The antibody covered a largely helical surface of odorant binding protein 7 from aphids (Aphididae). This surface joined two helices and a short loop from the early part of the chain to segments much farther along, mixing nonpolar side chains with charged and polar ones.

The target sequence was: MNMLPATVLLAVVAATILKDSDAYLSEEAIKKTQKMLKNVCSKKHSVEEEVFTDIKKGIFPENNNNIKCYFACNFKTMQMVNQKGILDKKMFKDKMTMLAPPNVLAILLPPIEQCIGNDKDTEICQSSYNFIKCAHRVDPKSLEFLPL

The starting Fv, with heavy chain (HC) and light chain (LC) each numbered sequentially, was: VH: QVQLVQSGAEVKKPGASVKVSCKASGYTFTDYPIHWVRQAPGQGLEWMGTIAPKYDSTNYAQKFQGRVSMTRDTSTSTVYMELSSLRYEDTAVYYCARLLITKPKSSSGNEESQRSYWGQGTLVTVSS VL: QSVLTQPASVSGSPGQSITISCTGTSSDVGDFIFVSWYQQHPGKAPKLMIYEVSNRASGVSSRFSGSKSGNTASLTISGLQAEDEADYYCFSLLLTGLFVFGGGTKLTVL

Predicted starting complex, target first:
């Protein structure tokens, strides 16, 4: 028998269930928010669905300004871009720690810490896209919580 | 049993600051954000902001940005709301609350997770 | 300022049904799926009645129901009783990540 003891597995599952969902947006609510953001920002920046599919696979076109500005639109809409027009680590982190459940935060906080602040002199569409590419490198699962 | 107990009423002069406390009990303090909501006499409810105690992170309504500060002390399970540069229109009852935003993932009928919890309110009066 | 507009007052007779509306007036409301409804009696803290459009909070009578159509959410109270006389507020999370209350509706039971 190569499984964890039943008592250990039950305790882990119970703790995860009890810890996960009640204080914050559920994963379902996060996905609904992603769809709303995609709707808003796709109207401003036309992006073909093939591009979104490619990004989910880790393929990042570099000559597509529409996808770059699409991501900037999402960050601007959520008020994660400061008055200087720069993606702001503290604003991003404060929003995610306020709204996201612990299991989602465990995925999102490392890219937020590692990928923001490294290219402050870059235009917002490109810097937003650089964050997305960096987030994929840090943890590919982080893309599951982006409006793709 | 979840309980939020706030500090007592305050009388302040214009230009002063007030700091209201909210002590949480009956649950794991760091698992839930705490919201601050105020209500001026005869007026509606106004959301001021939220603090997530686990991460010491805050999110404020635009109206209060620059005048409000929300902090917490995890050792005493207490959150604080400080409002500075007080004006007469800041006279209000100030509530701390643990709010429910979306349907809990669990379907087990956990009644604690399917309701909101509010402090008793703290009257802050700004007068000369 | 409130991006959520409610009527200032509504009234009904005991046993009747009434509906209180809450309309999002800004694109920041999105699809309006995070709307909640709070009841407040004079001198009391608010009480959560409905969350995420249509889910009743613990201990809330089935006489209270919530719905939405487009960017208008509705709280319906059937079988009105005297104790339903209170102020009612809608409350929502916006796409900006900020929260907002509607202006409130005073329900009078005649």
């Amino acid at each position: 028998m190569n499984m964890l003891p039943a008592t250990v597995l039950l305790a882990v599952v119970a703790a995860t269930i009890l810890k996960d969902s009640d204080a914050y947006l559920s994963e379902e609510a996060i996905k609904k928010t992603q769809k709303m953001l995609k709707n808003v920002c796709s109207k401003k920046h036309s992006v073909e669905e093939e591009v979104f599919t490619d990004i989910k696979k880790g393929i990042f076109p570099e000559n597509n300004n529409n996808i770059k500005c699409y991501f900037a639109c999402n960050f601007k809409t959520m008020q994660m871009v400061n008055q200087k027009g720069i993606l702001d680590k503290k604003m991003f982190k404060d929003k995610m720690t306020m709204l996201a459940p612990p299991n989602v935060l465990a995925i999102l906080l490392p890219p937020i810490e590692q990928c923001i602040g490294n290219d402050k002199d870059t235009e917002i569409c490109q810097s937003s896209y650089n964050f997305i590419k960096c987030a994929h490198r840090v943890d590919p699962k982080s893309l599951e919580f982006l409006p793709l | 049993q979840v309980q939020l107990v706030q500090s007592g009423a305050e009388v302040k002069k214009p230009g002063a600051s007030v700091k209201v406390s909210c002590k949480a009990s009956g649950y794991t303090f760091t698992d839930y954000p705490i919201h601050w909501v105020r209500q001026a006499p005869g007026q509606g409810l106004e959301w001021m902001g939220t603090i997530a105690p686990k991460y010491d992170s805050t999110n404020y309504a635009q109206k209060f940005q620059g005048r409000v500060s929300m902090t917490r002390d995890t050792s005493t399970s207490t959150v604080y709301m400080e409002l500075s540069s007080l004006r007469y229109e800041d006279t209000a009852v100030y509530y701390c609350a643990r709010l429910l935003i979306t349907k809990p993932k669990s379907s087990s009928g956990n009644e604690e997770s399917q309701r909101s919890y509010w402090g008793q309110g703290t009257l802050v009066t700004v007068s000369s | 300022q409130s991006v959520l507009t409610q009527p200032a007052s509504v009234s009904g007779s005991p046993g009747q049904s009434i509906t209180i509306s809450c309309t999002g007036t800004s694109s920041d409301v999105g699809d309006f799926i995070f709307v909640s409804w709070y009841q407040q009696h004079p001198g009391k803290a608010p009480k959560l009645m409905i969350y995420e459009v249509s889910n009743r909070a613990s201990g809330v009578s089935s006489r209270f129901s919530g719905s939405k159509s487009g960017n208008t959410a509705s709280l319906t109270i059937s079988g009105l009783q005297a104790e339903d006389e209170a102020d009612y507020y809608c409350f929502s999370l916006l796409l900006t990540g900020l929260f907002v209350f509607g202006g409130g509706t005073k329900l009078t039971v005649l």

All structures and binding outcomes here were predicted by computer, and none was measured. Residues labelled HC or LC belong to the antibody, and the others to the target. At the outset, the HC loops lay over D22 to L25 and over D94, T97, M98 and L105, while the LC loops covered L25, the helix from A29 to L37, and Q79, K95 and L99. Each trial was made from, and compared with, the best design so far, called the incumbent.

The first trial changed L to V at LC position 93 and L to Y at LC position 95, and predicted binding was far weaker. In CDR-L3, LC L93 had rested against L25 and L99, and LC L95 against M36 and L37. The variant could not be placed reliably on the target, so its contacts were unknown. Valine shortens the reach of one leucine and tyrosine replaces the other with a bulky ring, and either might have spoiled the nonpolar fit.

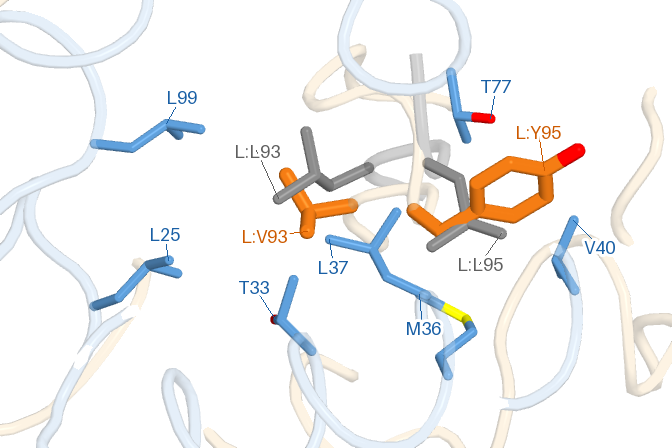
L to V at LC position 93 and L to Y at LC position 95 are shown near L25, M36, L37 and L99, with old side chains gray, new ones orange and target residues blue. Only one of the repeated predictions is pictured each time, with dashes for its possible hydrogen bonds; only those that persist from model to model count as bonds in the text.

Changing P to V at HC position 33 and S to D at HC position 113 left the prediction about level. In CDR-H1, valine kept the proline's contacts with A23 and M98 but lost Y24. The CDR-H3 serine had only grazed D22, and the aspartate made no lasting contact. One small nonpolar residue seemed able to stand in for another, and the starting design remained the incumbent.

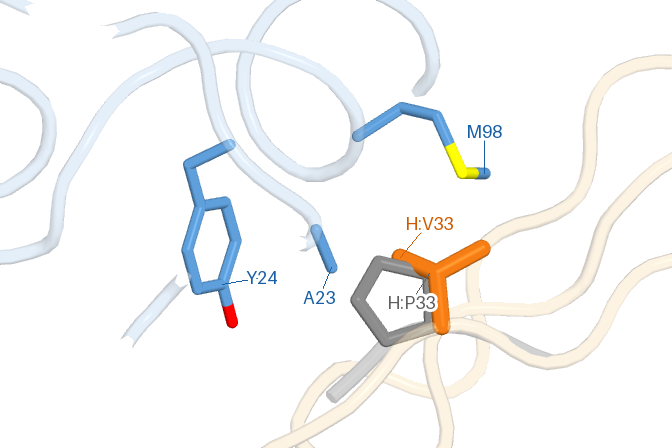
P to V at HC position 33 is shown with A23, Y24 and M98.

A trial combining T to V at HC position 102 with L to Y at LC position 95 came out far behind in the prediction. The CDR-H3 threonine had hydrogen-bonded to the backbone of Y24 and touched L25, and valine has a similar shape but no hydroxyl. Again no dependable pose emerged. The tyrosine was common to both failures, which made it a suspect, although it was never tested alone.

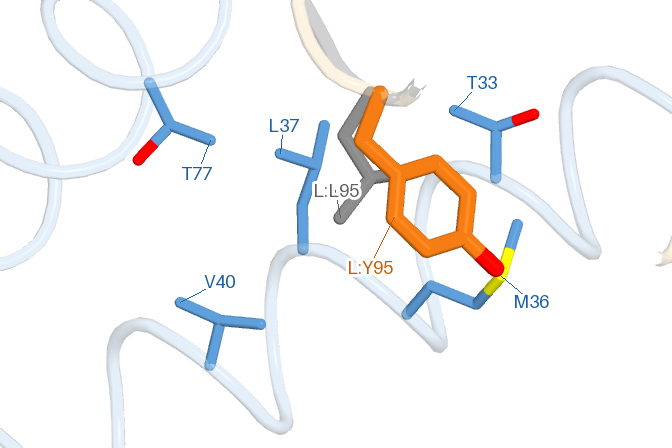
L to Y at LC position 95 is shown near M36, L37 and T77, with the variant overlaid on the earlier pose.

With V to S at LC position 29, predicted binding was stronger. Neither side chain at this CDR-L1 position held a steady contact with the target, but nearby LC I33 gained one with T33. The smaller, polar residue may have let the loop settle differently, though the contacts did not establish a cause. This variant became the incumbent.

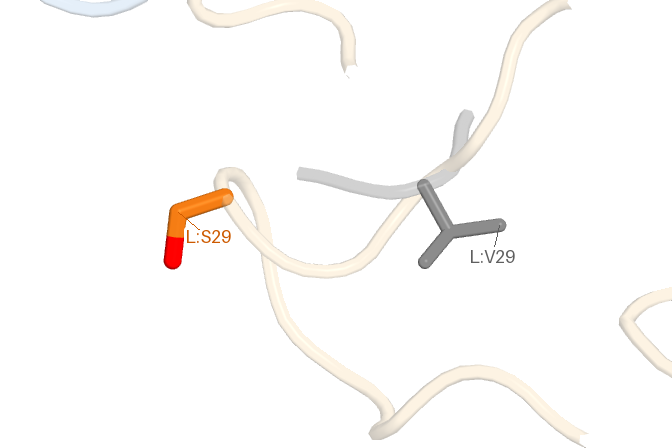
V to S at LC position 29 is shown with the old binder overlaid on the new pose and no target residue close enough to draw.

Substituting S to A at HC position 57 and L to F at LC position 93 made predicted binding much weaker. The CDR-H2 alanine touched D94 and T97 but could not keep the serine's hydrogen bond to T97. Phenylalanine still met L25 and L99, though with a larger, more rigid side chain, and HC D31 gained a backbone hydrogen bond to Y24. The missing hydroxyl, crowding by the ring, or both could have been responsible.

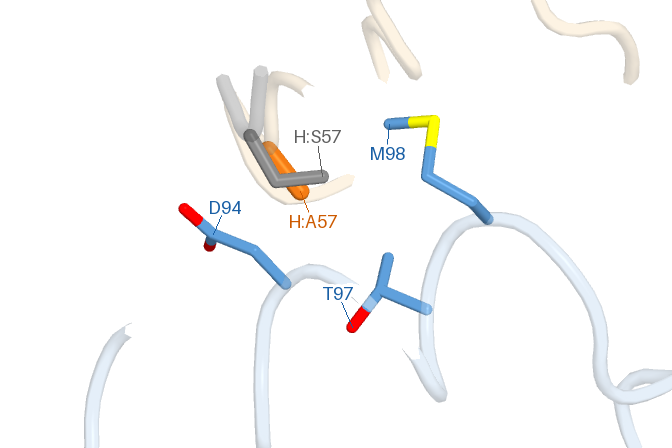
S to A at HC position 57 is shown beside D94, T97 and M98.

T to W at HC position 30 made no appreciable difference to the prediction. Neither residue at this CDR-H1 position engaged the target, so the large ring apparently had nothing to cover. HC T102 gained a hydrogen bond to the backbone of S26, but the substitution was not retained.

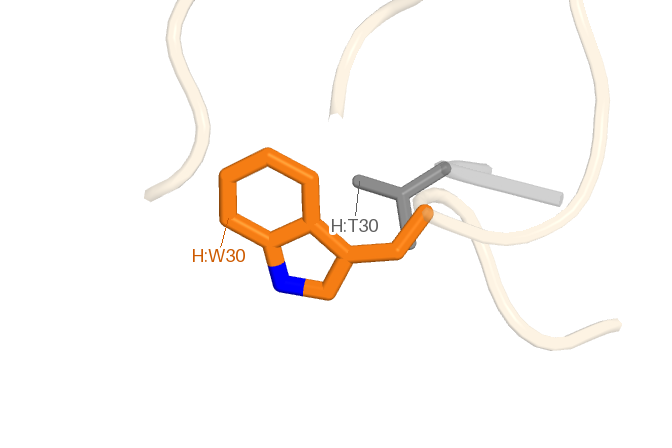
T to W at HC position 30 is shown with no target residue near enough to draw.

The pairing of Y to H at HC position 32 and I to V at LC position 33 ran about even with the incumbent. Histidine lay against D22, whereas tyrosine had touched A23. Valine kept the isoleucine's contact with M36 and exchanged T33 for K32. Both replacements preserved the general shape of the original, a ring and a β-branched chain respectively, which may explain the tolerance. Neither was carried forward.

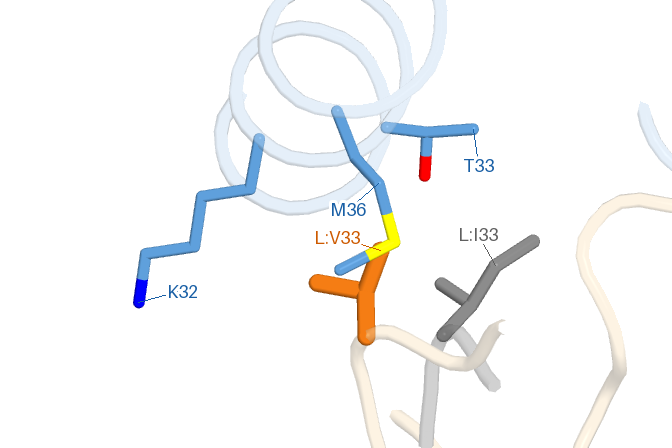
I to V at LC position 33 is shown against K32, T33 and M36.

Predicted binding weakened with I to L at LC position 33 and F to P at LC position 34. Leucine retained M36 but lost T33, and proline replaced none of the phenylalanine's packing against L25 and A29. Elsewhere, LC E52 came close to the like-charged E28, and HC L100 lost contact with D22. Reduced nonpolar coverage by CDR-L1 was a plausible cause, but the shares of the two substitutions could not be separated.

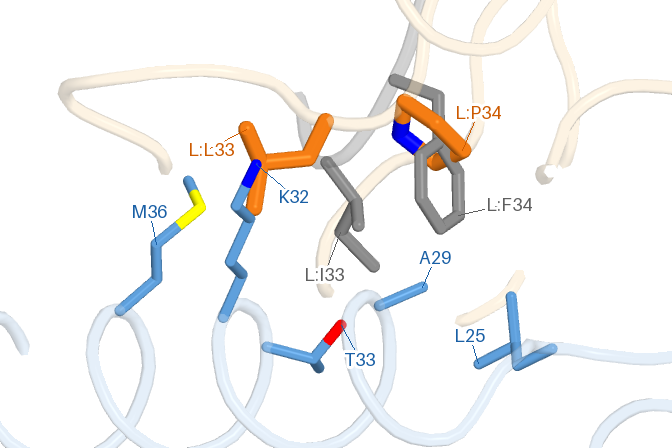
I to L at LC position 33 and F to P at LC position 34 are shown with L25, A29, T33 and M36.

L to I at LC position 95 also fell behind in the prediction. Isoleucine touched the same residues as leucine, namely M36, L37 and T77, while HC L100 lost its contact with D22. The local contacts did not explain the result. Branching closer to the backbone may have fitted less well, and a preference for leucine's shape would also agree with the tyrosine variants.

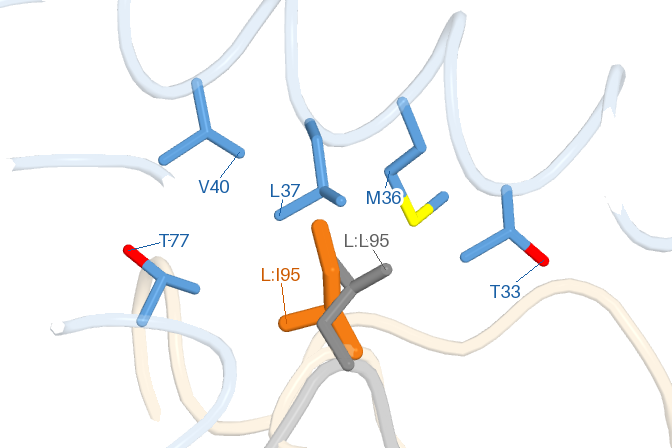
L to I at LC position 95 is shown among M36, L37 and T77.

When G to A at LC position 97 was combined with L to N at LC position 98, the design came out ahead in the prediction. Both original CDR-L3 residues had only brushed the target, glycine at K95 and L99, and leucine at Q79. Alanine now packed against K95 and made a backbone hydrogen bond to it, while the asparagine hydrogen-bonded to Q79. HC N59 also gained packing and a hydrogen bond at D94, and LC F99 met M98. Alanine may have steadied the loop, and an amide is a natural partner for glutamine, but neither could be credited alone. Both passed into the new incumbent.

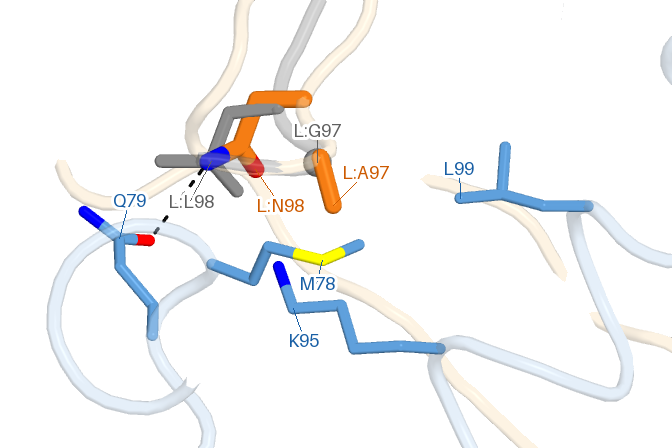
G to A at LC position 97 and L to N at LC position 98 are shown with M78, Q79, K95 and L99.

The prediction was essentially unchanged by K to P at HC position 103. Neither residue made a steady target contact, and CDR-H3 appeared to tolerate both the lost charge and the stiffer backbone. The incumbent stood.

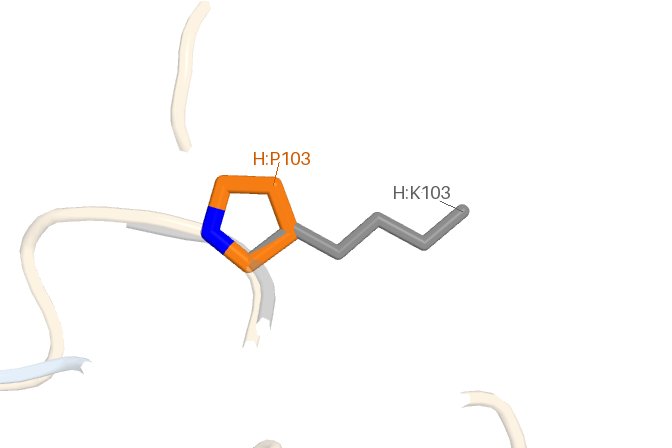
K to P at HC position 103 is shown with no target residue in drawing range.

On its own, I to L at LC position 33 gave weaker predicted binding. Leucine kept T33 and M36 but traded A29 for K32. LC F34 picked up A29 and LC D28 formed a salt bridge with K44, yet HC N59 lost its hold on D94 and HC L100 left D22. Since valine had been tolerated in a paired trial, this position may prefer β-branching, with leucine shifting the fit of the wider interface.

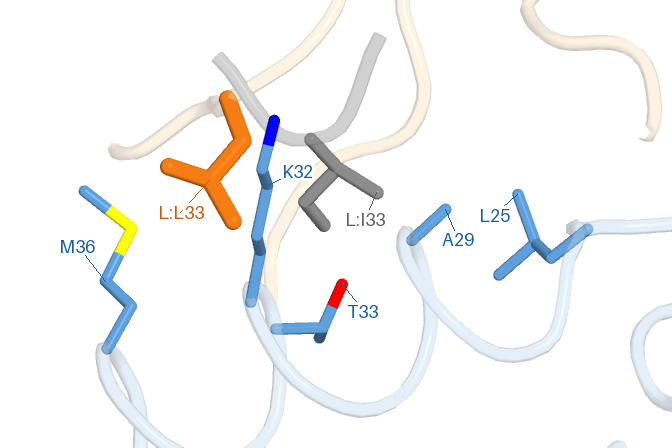
I to L at LC position 33 is shown with A29, K32, T33 and M36.

P to N at HC position 33 left predicted binding much as it was. Packing against Y24 gave way to a hydrogen bond with the backbone of M98, apparently an even exchange. Together with the valine variant, this suggested a position open to small residues of either polarity. Proline was kept.

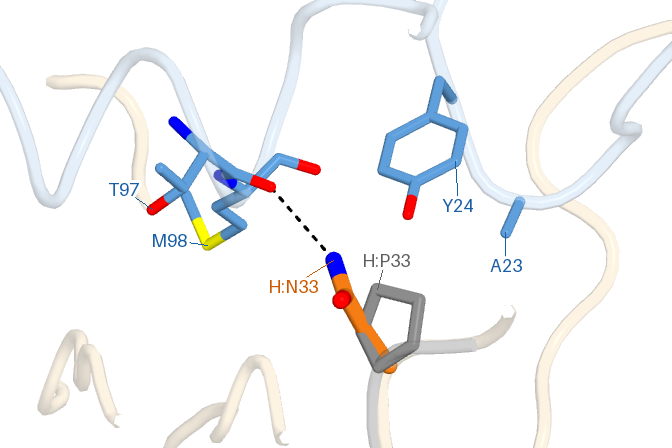
P to N at HC position 33 is shown near A23, Y24, T97 and M98.

E to H at LC position 52 likewise produced no real change in the prediction. The CDR-L2 glutamate had hydrogen-bonded to S26, whereas histidine only skimmed S26, E28 and A29, and HC T102 lost its packing on S26. These contacts may have contributed little, or removing a negative charge near E28 may have offset their loss. The substitution was not adopted.

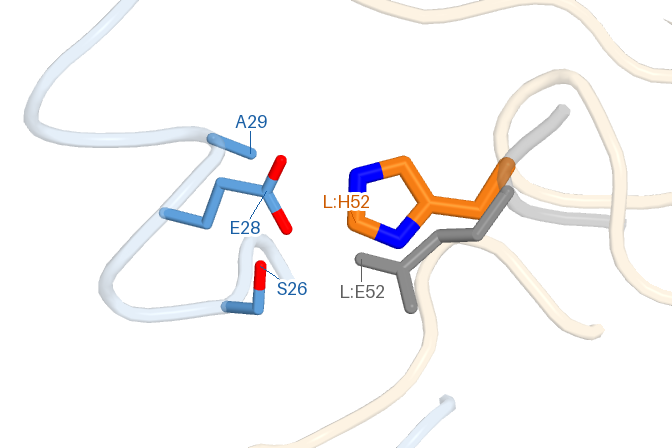
E to H at LC position 52 is shown near S26, E28 and A29.

The best design overall carried three LC substitutions, V to S at position 29, G to A at position 97 and L to N at position 98. It came out far ahead of the start in the prediction, with a confidently modelled interface.

Its sequence was: VH: QVQLVQSGAEVKKPGASVKVSCKASGYTFTDYPIHWVRQAPGQGLEWMGTIAPKYDSTNYAQKFQGRVSMTRDTSTSTVYMELSSLRYEDTAVYYCARLLITKPKSSSGNEESQRSYWGQGTLVTVSS VL: QSVLTQPASVSGSPGQSITISCTGTSSDSGDFIFVSWYQQHPGKAPKLMIYEVSNRASGVSSRFSGSKSGNTASLTISGLQAEDEADYYCFSLLLTANFVFGGGTKLTVL

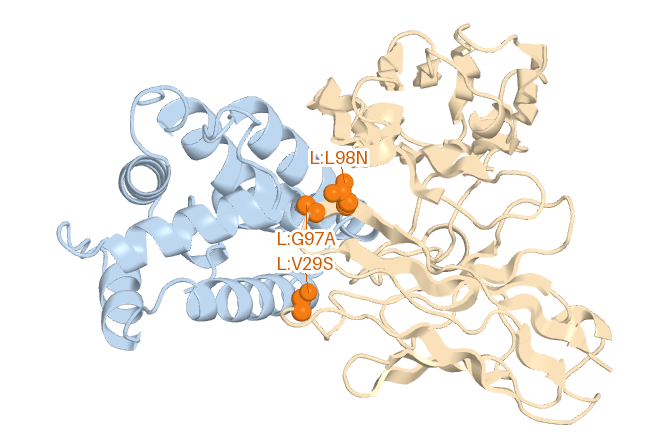
The whole final complex is shown with the target pale blue, the binder pale orange and the side chains that differ from the start as orange spheres.

Against this target, the predictions favored nonpolar coverage by side chains of particular shapes: leucine at LC 95 against M36 and L37, a β-branched residue at LC 33 along A29, T33 and M36, and, on the evidence of paired trials only, LC L93 and LC F34 over L25. They also favored serine at LC 29 and the LC A97 and LC N98 pair facing K95 and Q79. HC S57 bonded to D94 and T97, and HC I101 and HC T102 to the backbone of D22. Keeping the hydroxyls at HC 57 and HC 102 appeared prudent, although neither was removed alone. HC positions 30, 32, 33, 103 and 113 and LC position 52 accepted the changes tried without predicted gain. The choices to avoid were leucine at LC 33, isoleucine at LC 95 and, less certainly, tyrosine at LC 95, proline at LC 34 and a smaller or larger residue at LC 93.